The target is a DUF2283 domain-containing protein: MEIKYAKDIDILNIELEPGNFEYSEELAEGIILDIGHDGEILSIEIFDVSKRLEEEVTQKIAQKYLAPA

The starting binder is a nanobody, numbered sequentially along its chain: QVQLVESGGGLVQAGGSLRLSCAASGFVFSYATMGWYRQAPGKQRELVAAITGDGVTVYGDSVKGRFTISRGNAKNTVYLQMNSLSVEDTAVYYCARLKVGSGGGLFDDDYAYWGQGTQVTVSS

Structure prediction before any mutation:
Amino acid sequence: MEIKYAKDIDILNIELEPGNFEYSEELAEGIILDIGHDGEILSIEIFDVSKRLEEEVTQKIAQKYLAPA
Amino acid sequence: QVQLVESGGGLVQAGGSLRLSCAASGFVFSYATMGWYRQAPGKQRELVAAITGDGVTVYGDSVKGRFTISRGNAKNTVYLQMNSLSVEDTAVYYCARLKVGSGGGLFDDDYAYWGQGTQVTVSS
């Protein structure tokens, strides 16, 4: 499992497992699942992260998972 | 099913312009980060431009000021306007759906989904 947060564009990406990407689906507004050919969830993308979480929580995520600029 | 279909490539004289298009399907386009990469013979694939769902753009240094990436969310299409072309711009241009990753740059090539590419050839 690999987690990366791009602060400048406010996107959190969670790679759950490898697989062949077939399609994506919006679970909720700004939360996107990538689905593999076998029906597995490959990844989750979360948009507008700082608008969903308290500033302290967002800063902890950024401290641990910040993607390079 | 995810598909990316590039068009608009071809032969153009130096100093000319081309506009590439990439029609996308099978994913939630309005949120997706889309990009253009290129690969010239004997060189590594390199980022040309990327655009987020919210319209934030990133450009490679060699194309800044000459190329413009844009998107039409109603048409599920990403565009690359290429102006002031030179022979150094000759390459296969690939449309990509991009993700934030842990590589050397903002986006991780290992998690990208790629189109088949369109050839751009710039002649003197």

All structures and effects on binding here are computed predictions, not measurements.

## Candidate 1

How does R97K with F107I fare against the starting design?

Prediction: It fares worse. In the binder's CDR3, R97 forms salt bridges with target D34 and E45, and F107 rests against target I9. The variant cannot be placed reliably, and neither swap can be blamed alone.

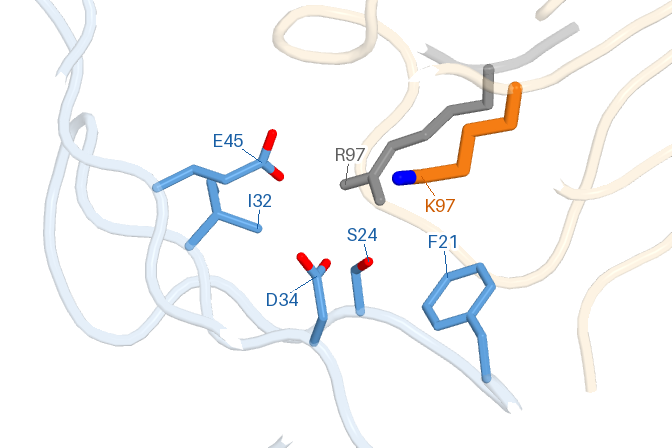
R97K beside target F21, D34 and E45, with the old side chain grey, the new one orange and target residues blue. Each close-up shows one of several predicted models, with close polar atoms joined by dashes; the discussion ignores those that don't recur across predictions.

## Candidate 2

Does S102R favour binding or disfavour it?

Prediction: Neither, it seems, so the starting design remains the incumbent. S102 in CDR3 hydrogen-bonds to target E2 and touches K4. Arginine only grazes target P68, but binder V100 gains packing against target N13, perhaps compensating.

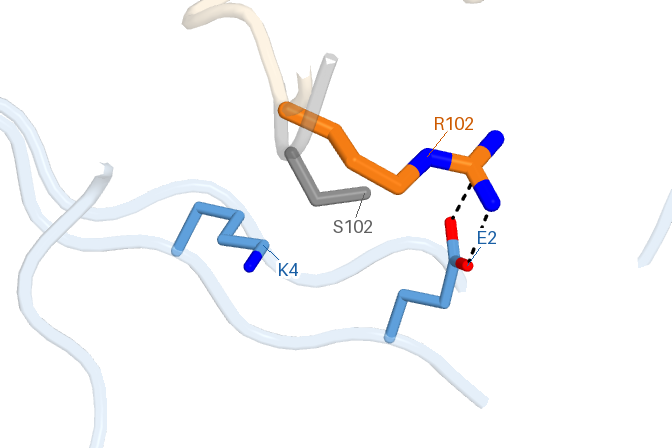
S102R beside target E2 and K4.

## Candidate 3

Is the Y111R variant a poorer binder than the incumbent?

Prediction: No, it is a better one, and Y111R is kept. The CDR3 tyrosine hydrogen-bonds to target E2 and lies against E15. Arginine forms a salt bridge with E15, a charge pairing that plausibly outweighs the backbone hydrogen bonds lost at target E22 and S24.

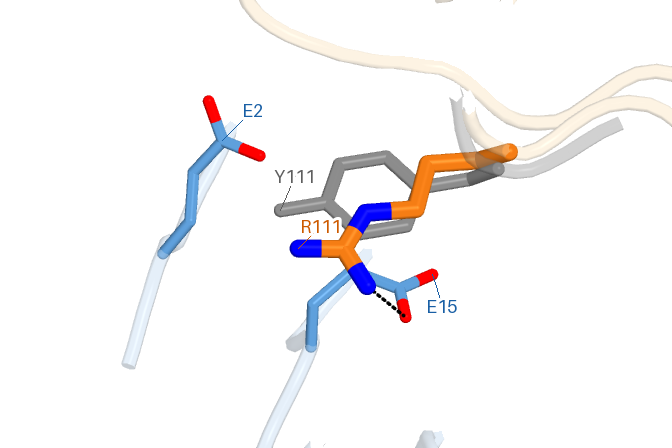
Y111R beside target E2 and E15.

## Candidate 4

Does the V28Y variant bind less well than the incumbent?

Prediction: Yes, far less well. V28 in CDR1 nestles against target S24, E25 and I32, with a backbone hydrogen bond to S24. Tyrosine bonds to target E26 instead, and binder Y31 loses its bond to the target's G30 backbone. The larger ring probably unsettles the loop.

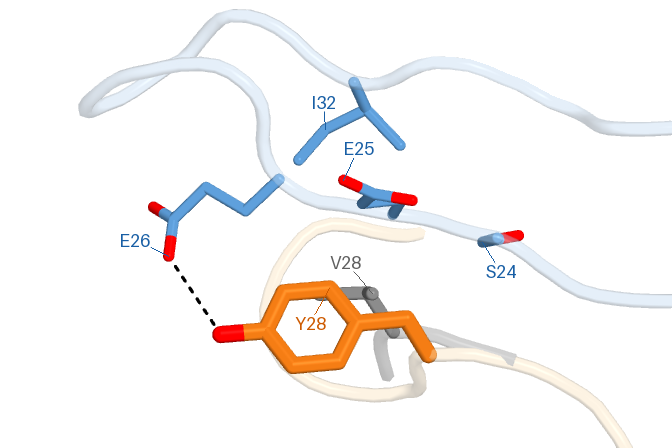
V28Y among target S24, E25, E26 and I32.

## Candidate 5

How does S102R fare now that the incumbent carries R111?

Prediction: It fares far worse. Serine meets target E2 and K4, whereas the arginine variant has no dependable pose to interpret. A swap tolerated in one background can evidently be costly in another.

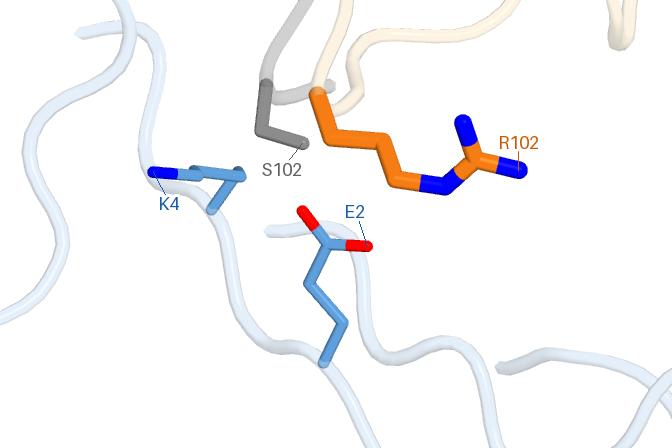
S102R with target E2 and K4.

## Candidate 6

Does Y31R favour binding or disfavour it?

Prediction: It disfavours it. Y31 in CDR1 lies against target I32 and F47 and hydrogen-bonds to E26 and the G30 backbone. Arginine gains a salt bridge with E26 but loses G30, suggesting that tyrosine's fit matters more than added charge.

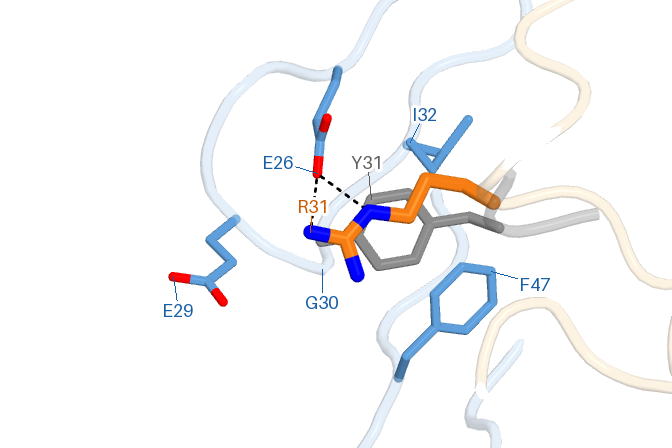
Y31R among target E26, G30, I32 and F47.

## Candidate 7

Is the F27Q variant a poorer binder than the incumbent?

Prediction: Yes, a poorer one. F27 in CDR1 only brushes target F21 and S24, and glutamine only brushes Y23. However, binder V28 loses its packing against target S24, E25 and I32, so the ring may help position the loop.

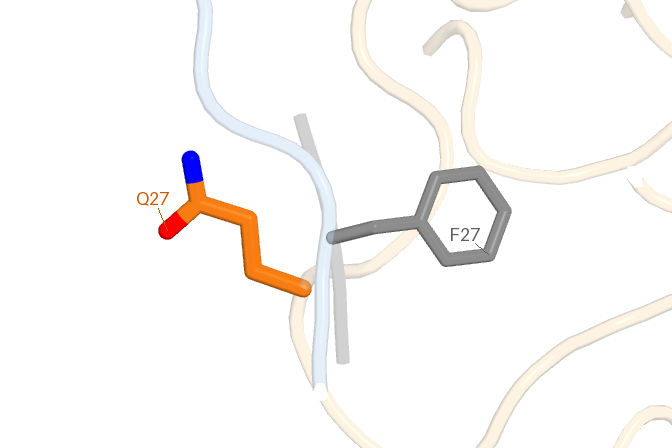
F27Q, with the old binder laid onto the new pose and no target residue near enough to draw.

## Candidate 8

Does the S102D variant bind less well than the incumbent?

Prediction: Yes, less well. Aspartate still touches target K4, but replaces serine's hydrogen bond to target E2 with a negative charge close to that glutamate. Repulsion is a likely contributor.

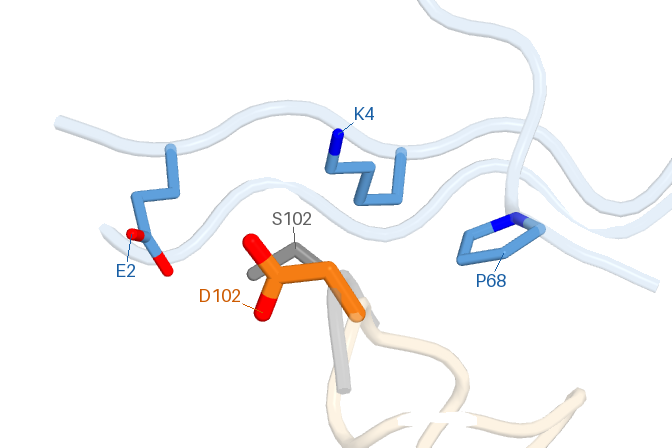
S102D near target E2, K4 and P68.

## Candidate 9

How does V28T with S102R fare against the incumbent?

Prediction: It fares far worse, with no trustworthy pose. Threonine adds a hydroxyl where valine meets the target's hydrophobic I32, and arginine replaces the serine bonded to target E2. S102R alone is already very costly here, so the effect of V28T is unknown.

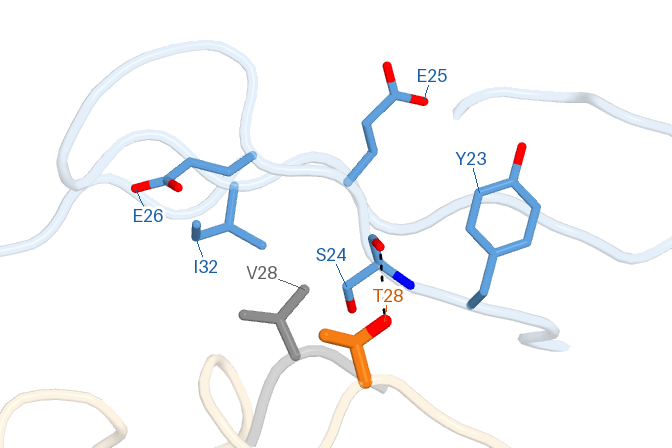
V28T among target S24, E25 and I32.

## Candidate 10

Does K99A with Y113F favour binding or disfavour it?

Prediction: It strongly disfavours it. In CDR3, K99 forms salt bridges with target E15 and D34 and hydrogen-bonds to S43, while Y113 leans on target F21. The variant's placement is uncertain. Losing lysine's charge seems the likelier cause, although neither swap is tested alone.

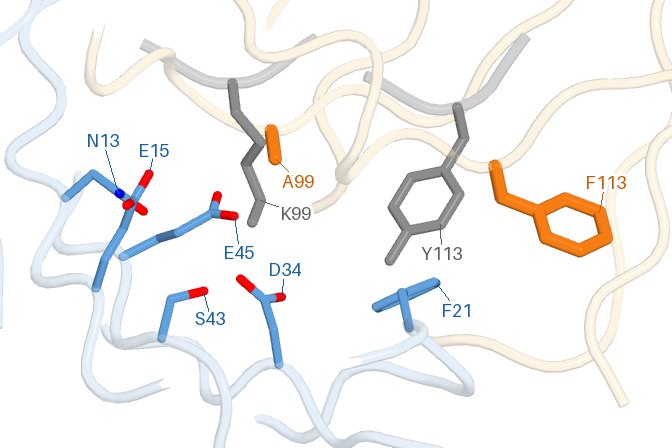
K99A and Y113F with target E15, F21, D34 and S43.

## Candidate 11

Is the variant with S102N and G105V a poorer binder than the incumbent?

Prediction: Yes, a much poorer one. Asparagine keeps target K4 but loses the hydrogen bond to E2. Valine, like the CDR3 glycine it replaces, only skims the target's tail around P68. Binder V100 also loses its backbone hydrogen bond to target N13. The swaps' effects cannot be separated.

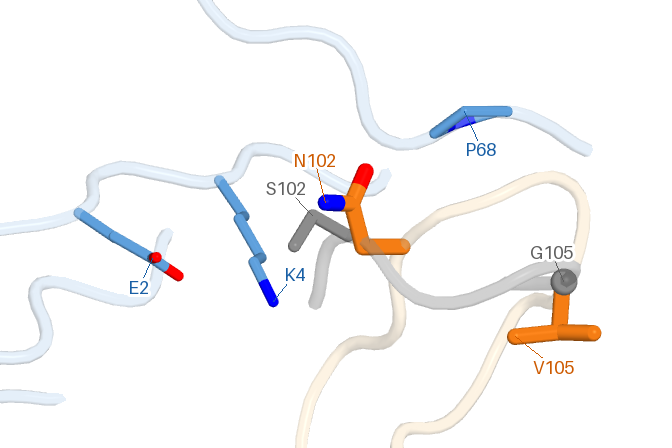
S102N and G105V near target E2, K4 and P68.

## Candidate 12

Does the F27S variant bind less well than the incumbent?

Prediction: Yes, less well. Serine trades faint contact with target F21 and S24 for packing against Y23, but binder V28 loses target E25, I32 and its backbone bond to S24. As with glutamine, removing the ring appears to dislodge its neighbour.

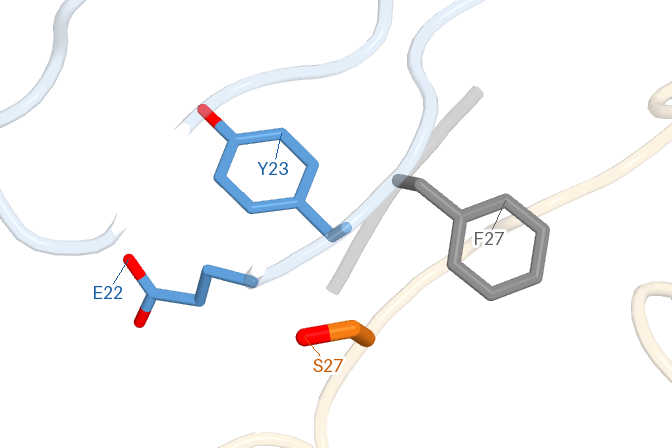
F27S near target E22 and Y23, with the old binder laid onto the new pose.

## Candidate 13

How does L106G with D109E fare against the incumbent?

Prediction: It fares far better, and both CDR3 swaps are kept. L106 touches target A6, whereas glycine makes a backbone-to-backbone hydrogen bond with target P68, perhaps allowed by its flexibility. Binder position 109 has no steady target contact before or after, but neither swap can be credited alone.

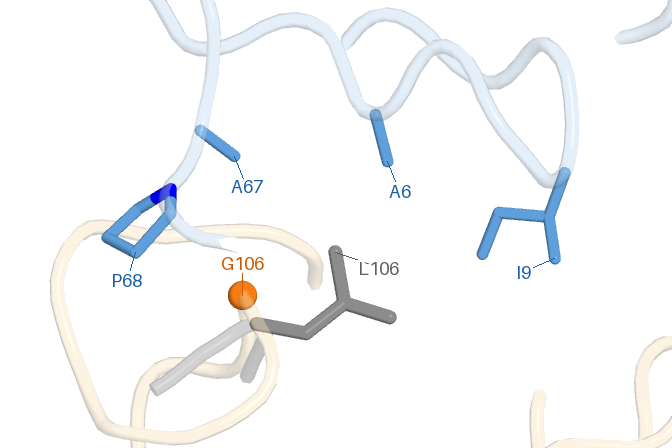
L106G near target A6, I9, A67 and P68.

## Candidate 14

Does Y31H favour binding or disfavour it?

Prediction: It disfavours it. Histidine preserves tyrosine's contacts with target E26, I32 and F47 but, like arginine, loses G30. The shared loss suggests that packing and hydrogen bonding at G30 set tyrosine apart.

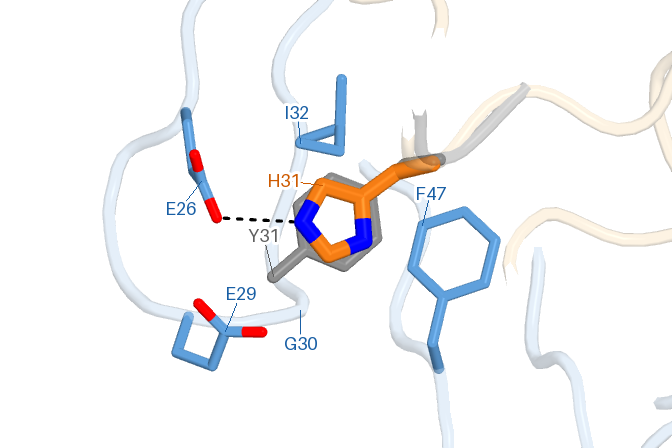
Y31H among target E26, G30, I32 and F47.

## Candidate 15

Is the Y113L variant a poorer binder than the incumbent?

Prediction: No, it is a better one, and Y113L is kept. Both side chains rest on target F21, which binder F27 now also packs against. Leucine may fit this hydrophobic spot better, but polar links to target E26 and E45 are lost elsewhere, so the contacts do not fully explain the gain.

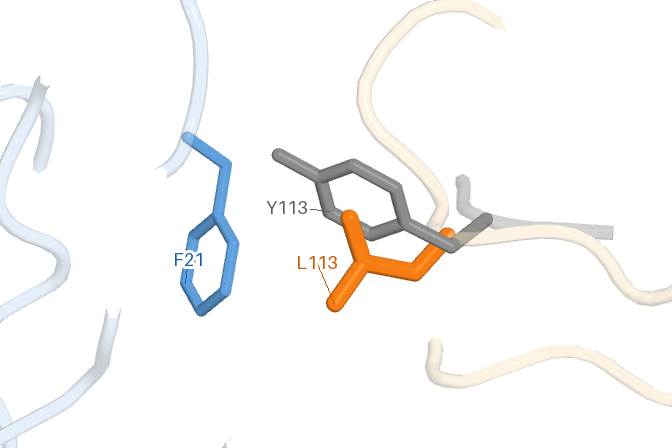
Y113L beside target F21.

## Candidate 16

Does the T52W variant bind less well than the incumbent?

Prediction: Yes, far less well. T52 in CDR2 sits against target I9, as do binder V56 and F107. With tryptophan no reliable pose emerges, possibly because its bulk does not fit this shared space.

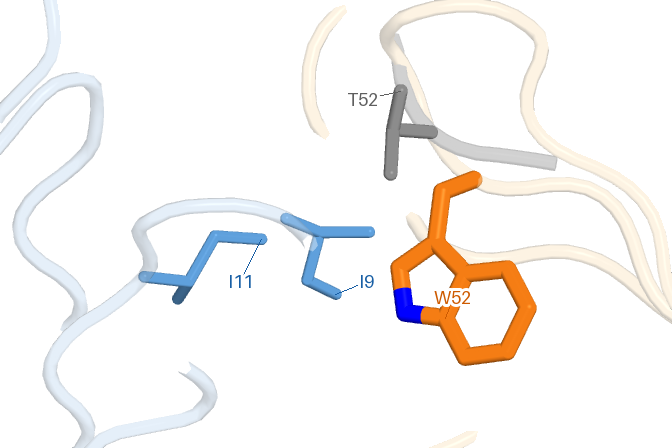
T52W beside target I9 and I11.

## What the target wants

The best design carries L106G, D109E, Y111R and Y113L, and is predicted to bind far better than the start: QVQLVESGGGLVQAGGSLRLSCAASGFVFSYATMGWYRQAPGKQRELVAAITGDGVTVYGDSVKGRFTISRGNAKNTVYLQMNSLSVEDTAVYYCARLKVGSGGGGFDEDRALWGQGTQVTVSS

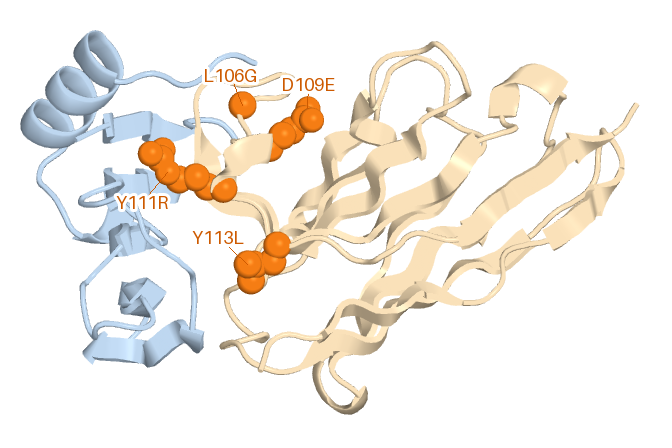
The final complex, with the target pale blue, the binder pale orange and side chains that differ from the start as orange spheres.

The predictions favour positive side chains at binder positions 97, 99 and 111, facing the target's acidic D34, E15 and E2. Around them, binder L113 and F27 cover target F21, while T52, V56 and F107 surround target I9. Hydrogen bonds involving the backbone tie binder V28, Y31, V100 and G106 to target S24, G30, N13 and P68, respectively.

They also favour tyrosine at binder position 31, serine at 102, compact side chains at 28 and 52, and G106 together with E109. They argue against large rings at 28 or 52, polar replacements for F27, and either charge at 102. Even on this acidic surface, added arginine is expected to help only where it fits.